A methionine lay exposed on a helix of the target, a DUF6884 domain-containing protein, with small glycine and alanine residues around it and charged side chains farther out. A 70-residue minibinder was modelled against this surface.

Target sequence: MTANNHLGSFEPRLVVIPCGSRKLGSPARSADMYVGSYHRACRKAADALRPDRLLILSARHGLLDLDDVIEPYDTPHGAADAVTSQVLLEQATLRDIVGLDPVVALGGARHVSLVRSVWPHVRTPLAGARGMGEQMARLAAMREGRDHI

Starting binder: PSRAELLEIAGEFRRHARAGRKEEAKRAARRFAEALGRDLPYIREFLEDDDLEDDDFNAAYEYLEYLAEQ

All structures and binding changes described here were computed, and none was observed in an experiment. At each step, a script made replacements in the template, the best binder so far.

## Step 1: positions 42 and 45

Replacing Y to I at position 42 and E to F at position 45, both in binder helix 3, was expected to reduce affinity. I42 kept the tyrosine's packing on target M136 and A137 but lost G133. F45 lay against target A140 and R143, without the glutamate's salt bridge to R143. Binder E48 took up that pairing, apparently without making up the loss. The starting design remained the template.

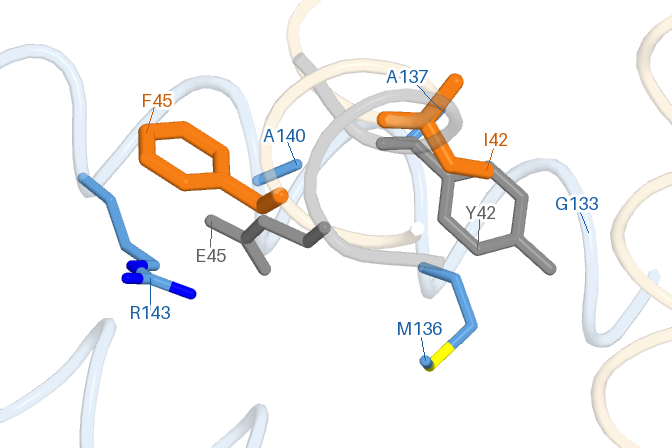
Y to I at position 42 and E to F at position 45, with old side chains gray, new ones orange, and target G133, M136, A137, A140 and R143 blue. Only one of the repeated predictions is pictured each time, with dashes for its possible hydrogen bonds; the text goes by what most predictions agree on, which may be fewer bonds.

## Step 2: positions 56 and 63

With D to E at position 56 and Y to L at position 63, both in helix 4, the binder was predicted to bind far more weakly. D56 had hydrogen-bonded to target S37, and Y63 had covered target G133 and A137. The variant could not be placed reliably, so neither replacement could be singled out.

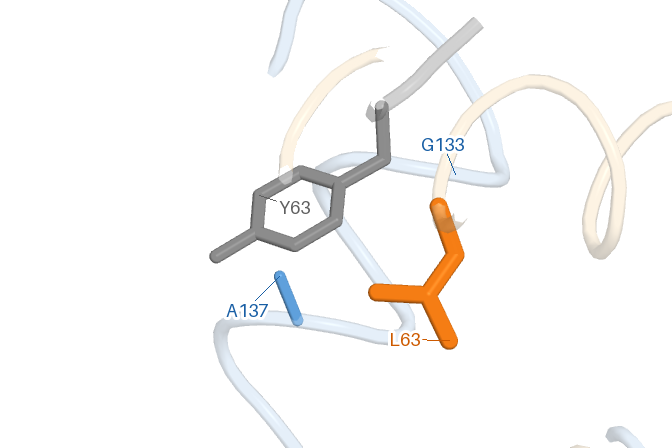
Y to L at position 63, beside target G133 and A137.

## Step 3: positions 49, 59 and 66

D to Y at position 49, A to G at position 59 and Y to F at position 66 left predicted affinity about the same. In the loop, Y49 packed against target R40 in place of a salt bridge. In helix 4, G59 nearly lost target M132. The binder shifted, and F66 gave up the tyrosine's hydrogen bond and packing with target R130 to meet G133, E134, A137 and I149. Gains and losses may have cancelled, and the template stayed.

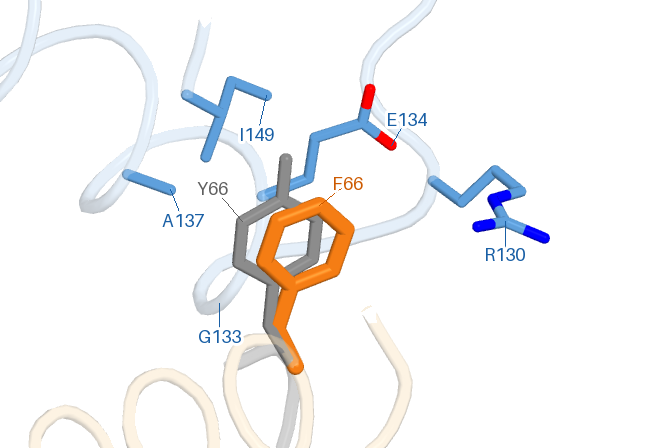
Y to F at position 66, with the old binder laid onto the new pose, near target R130, G133, E134, A137 and I149.

## Step 4: positions 45, 53 and 66

A large reduction in affinity was expected from E to K at position 45, E to G at position 53 and Y to F at position 66. No dependable pose emerged. Binder E45 had formed a salt bridge with target R143, and loop residue E53 with target R22. Lysine reversed one charge and glycine removed the other, which may have mattered more than losing the hydroxyl at 66.

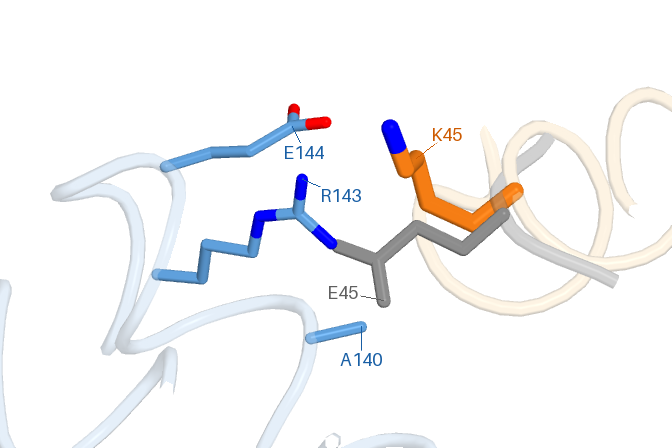
E to K at position 45, near target A140, R143 and E144.

## Step 5: positions 41, 49 and 66

The variant with P to Y at position 41, D to E at position 49 and Y to M at position 66 was predicted to bind more weakly. In helix 3, Y41 kept the proline's contact with target E144 but lost A140. E49 still paired with target R40, while M66 packed on target R130 and E134 without the old hydrogen bond. Binder D51 also lost its backbone hydrogen bond to R40. These losses may have outweighed new bonds from binder E62 to the target backbone.

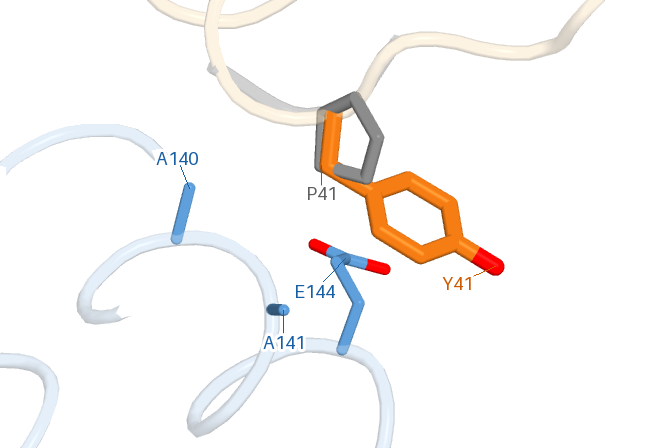
P to Y at position 41, near target A140, A141 and E144.

## Step 6: positions 45 and 51

E to K at position 45 with D to N at position 51 was expected to reduce affinity sharply. The binding geometry was uncertain. Lysine again replaced the partner of target R143, and neutral asparagine could not reproduce the salt bridge from loop residue D51 to target R22. Both arginines plausibly favored acidic neighbors.

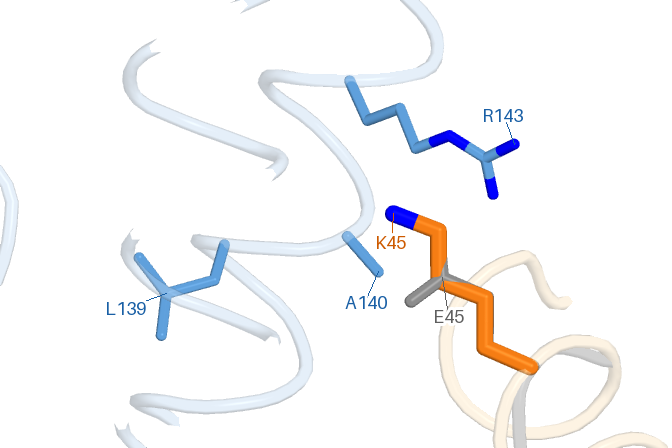
E to K at position 45, laid onto the earlier pose, near target L139, A140 and R143.

## Step 7: positions 44, 49 and 66

Much weaker binding was predicted for R to Y at position 44, D to G at position 49 and Y to Q at position 66. The replacements removed the charges linking helix 3 to target E144 and the loop to target R40, along with the ring against R130. With no trustworthy pose, their effects could not be separated.

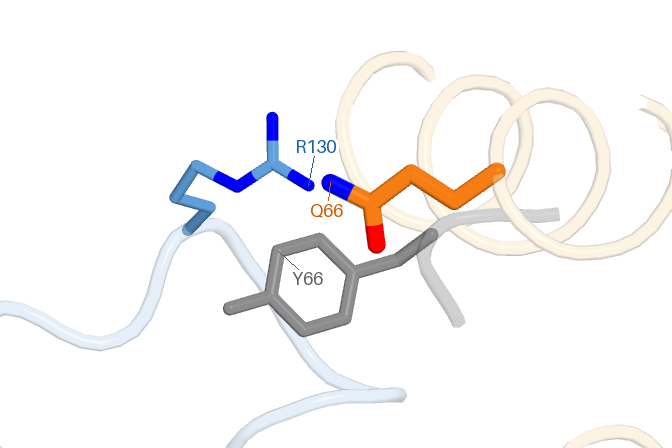
Y to Q at position 66, beside target R130.

## Step 8: positions 49 and 56

D to E at position 49 and D to E at position 56 were together expected to reduce affinity greatly. E49 retained target R40, and E56 kept the hydrogen bond to target S37 while reaching R22. Binder D51, however, lost its links to both arginines. The longer acids may have disturbed the loop despite preserving its charge.

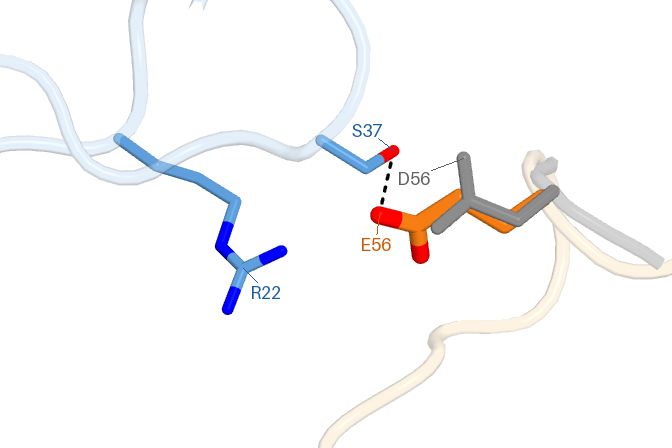
D to E at position 56, with target R22 and S37.

## Step 9: positions 41 and 63

Carrying P to K at position 41 and Y to A at position 63, the binder was predicted to bind far more weakly. P41 had rested on target A140 and E144, and Y63 on G133 and A137. No convincing pose was found. As in step 2, a smaller residue at 63 may have left the flat target surface uncovered.

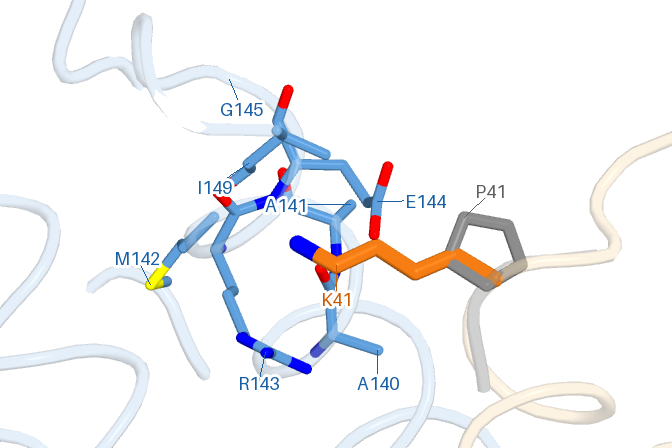
P to K at position 41, laid onto the earlier pose, near target A140, A141, R143 and E144.

## Step 10: positions 42, 59 and 62

Affinity was expected to fall steeply with Y to L at position 42, A to G at position 59 and E to T at position 62. The binder shifted, taking position 42 from target G133, M136 and A137 to M136 and A140. G59 only grazed target M132, and contact at 62, in helix 4, stayed marginal. Binder R44 lost its salt bridge to target E144, perhaps with too little new packing to compensate.

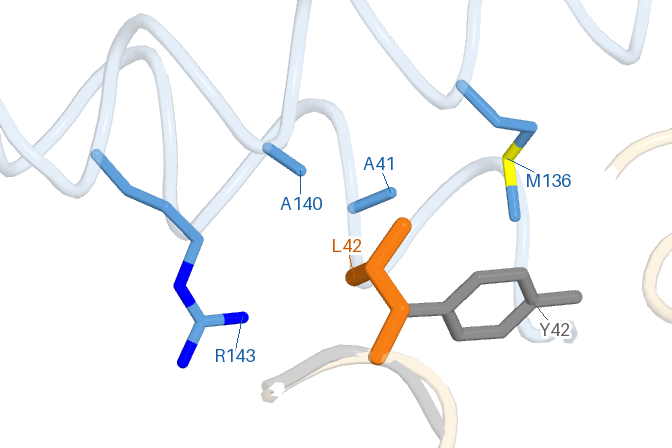
Y to L at position 42, with the old binder laid onto the new pose, near target A41, M136, A140 and R143.

## Step 11: positions 45 and 66

E to D at position 45 and Y to R at position 66 were expected to enhance affinity. D45 kept the salt bridge to target R143 and lost the packing on A140, but no longer lay near the like-charged E144, which may have helped. R66 packed on target R130 and E134, though its positive charge beside R130 offered no obvious benefit. This variant became the template.

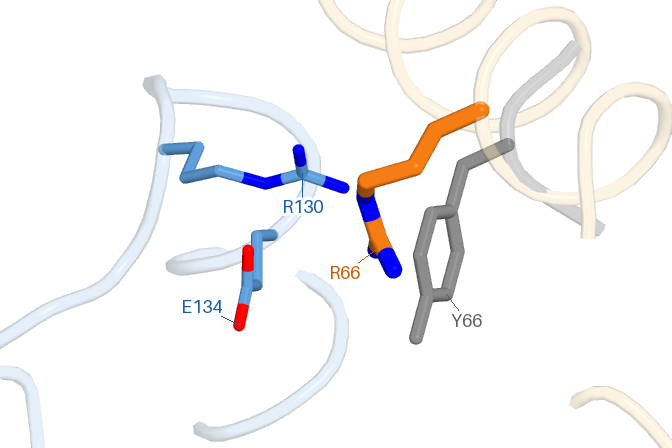
Y to R at position 66, with target R130 and E134.

## Step 12: positions 42, 59 and 63

Combining Y to W at position 42, A to P at position 59 and Y to L at position 63 gave a variant predicted to bind much more weakly. All three positions had faced the target helix running from M132 to A137. The new pose was unreliable. Proline may have distorted helix 4, and the ring at 63 was again missing.

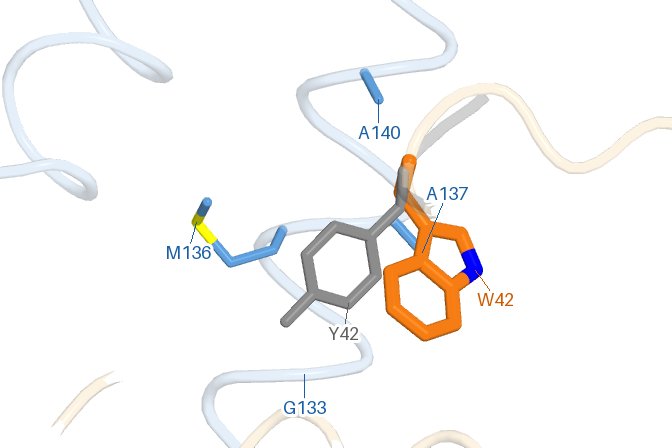
Y to W at position 42, laid onto the earlier pose, near target G133, M136, A137 and A140.

## Step 13: positions 1, 42 and 66

Little change in affinity was expected from P to G at position 1, Y to I at position 42 and R to Y at position 66. The terminal residue had no lasting target contact either way. In a shifted pose, I42 met target M136 and A140, while Y66 left R130 for G133, E134 and A137. Binder D45 gained a salt bridge to target K44 as binder R44 lost its own to E144. The exchange seemed even, and the template was unchanged.

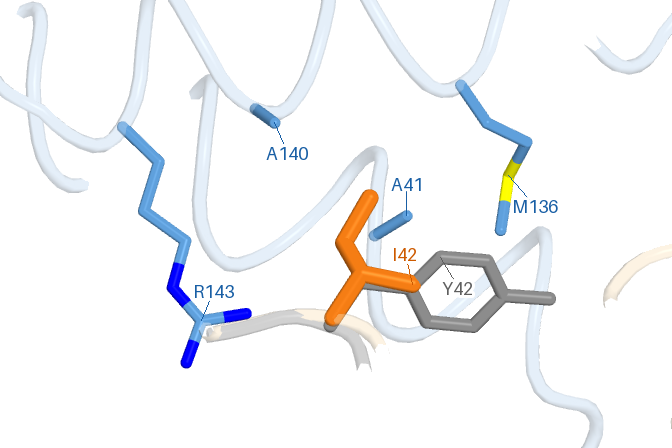
Y to I at position 42, with the old binder laid onto the new pose, near target A41, M136, A140 and R143.

## Step 14: positions 42, 51 and 59

Y to M at position 42, D to N at position 51 and A to T at position 59 were predicted to weaken binding severely. The model could not settle on a pose. As in step 6, the charge facing target R22 was removed, though altered packing against target M132 and M136 could also have contributed.

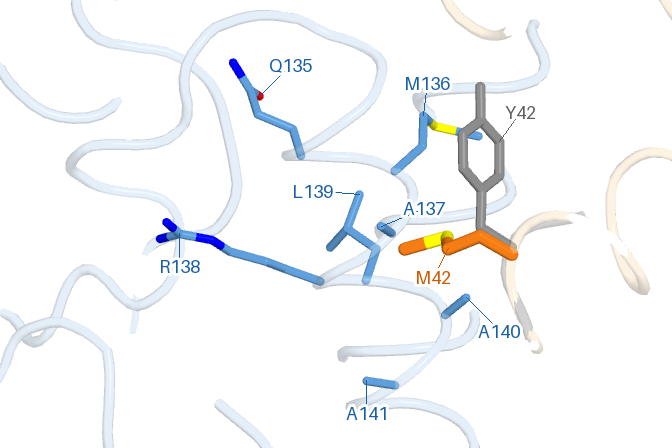
Y to M at position 42, laid onto the earlier pose, near target M136, A137 and A140.

## Step 15: positions 42, 59 and 66

With Y to I at position 42, A to I at position 59 and R to Y at position 66, the binder was predicted to bind more tightly. The pose shifted, and I42 and Y66 made the same contacts as in step 13. I59 reached both target M132 and M136, where alanine had met only M132. Apart from the terminal residue, it alone distinguished the two variants, so its larger hydrophobic surface probably supplied the gain. Binder D45 paired with target K44, and D56 with R22. This became the template.

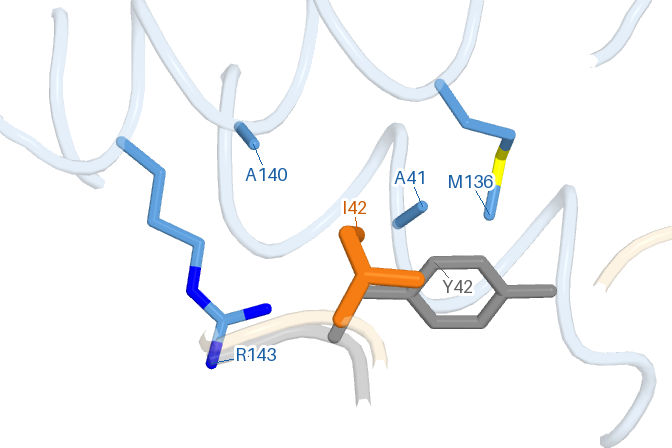
Y to I at position 42, with the old binder laid onto the new pose, near target A41, M136, A140 and R143.

## Step 16: positions 45 and 59

D to L at position 45 with I to E at position 59 was expected to reduce affinity drastically, and the template was kept. No credible pose remained. Leucine could not form the salt bridges to target K44 and R143, and glutamate put a charge where isoleucine had met the methionines. Either could have been costly.

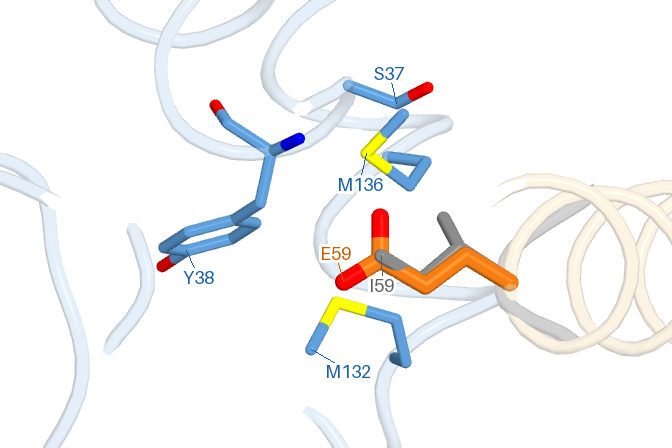
I to E at position 59, laid onto the earlier pose, near target S37, Y38, M132 and M136.

## The resulting binder

The best design came from step 15. It differed from the start by I42, D45 and I59, had a confidently modelled interface, and was predicted to bind far more tightly.

Final binder: PSRAELLEIAGEFRRHARAGRKEEAKRAARRFAEALGRDLPIIRDFLEDDDLEDDDFNIAYEYLEYLAEQ

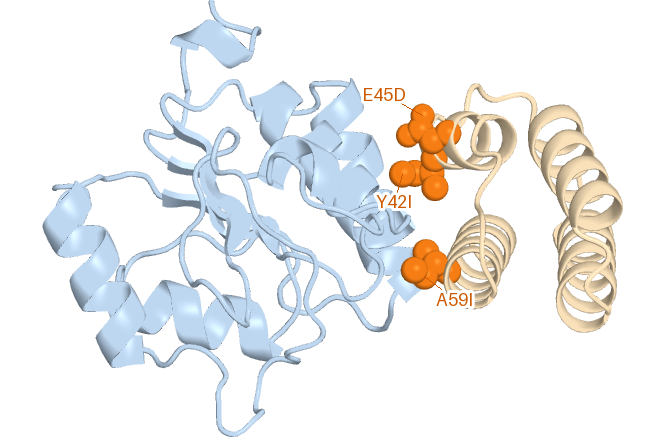
The final complex, with the target pale blue, the binder pale orange and the side chains changed from the start as orange spheres.

The predictions favored a hydrophobic center. Isoleucine at binder position 59 covered target M132 and M136, and tyrosines at 63 and 66 lay along the same target helix. Isoleucine at 42 fitted against M136 and A140, but appeared in an improved design only alongside I59. Position 66 accepted arginine as well as aromatic rings.

Around that center, the predictions favored acidic binder residues: aspartate at 45 for target K44 and R143, at 49 for R40, and at 56 for R22 and S37, with D51 and E53 also near R22. Variants that removed the acid at 45 or 51, lengthened it at 56, shrank Y63, or put proline or a charge at 59 were all predicted to bind more weakly. Those were the changes to avoid, although each had been tried only alongside other replacements.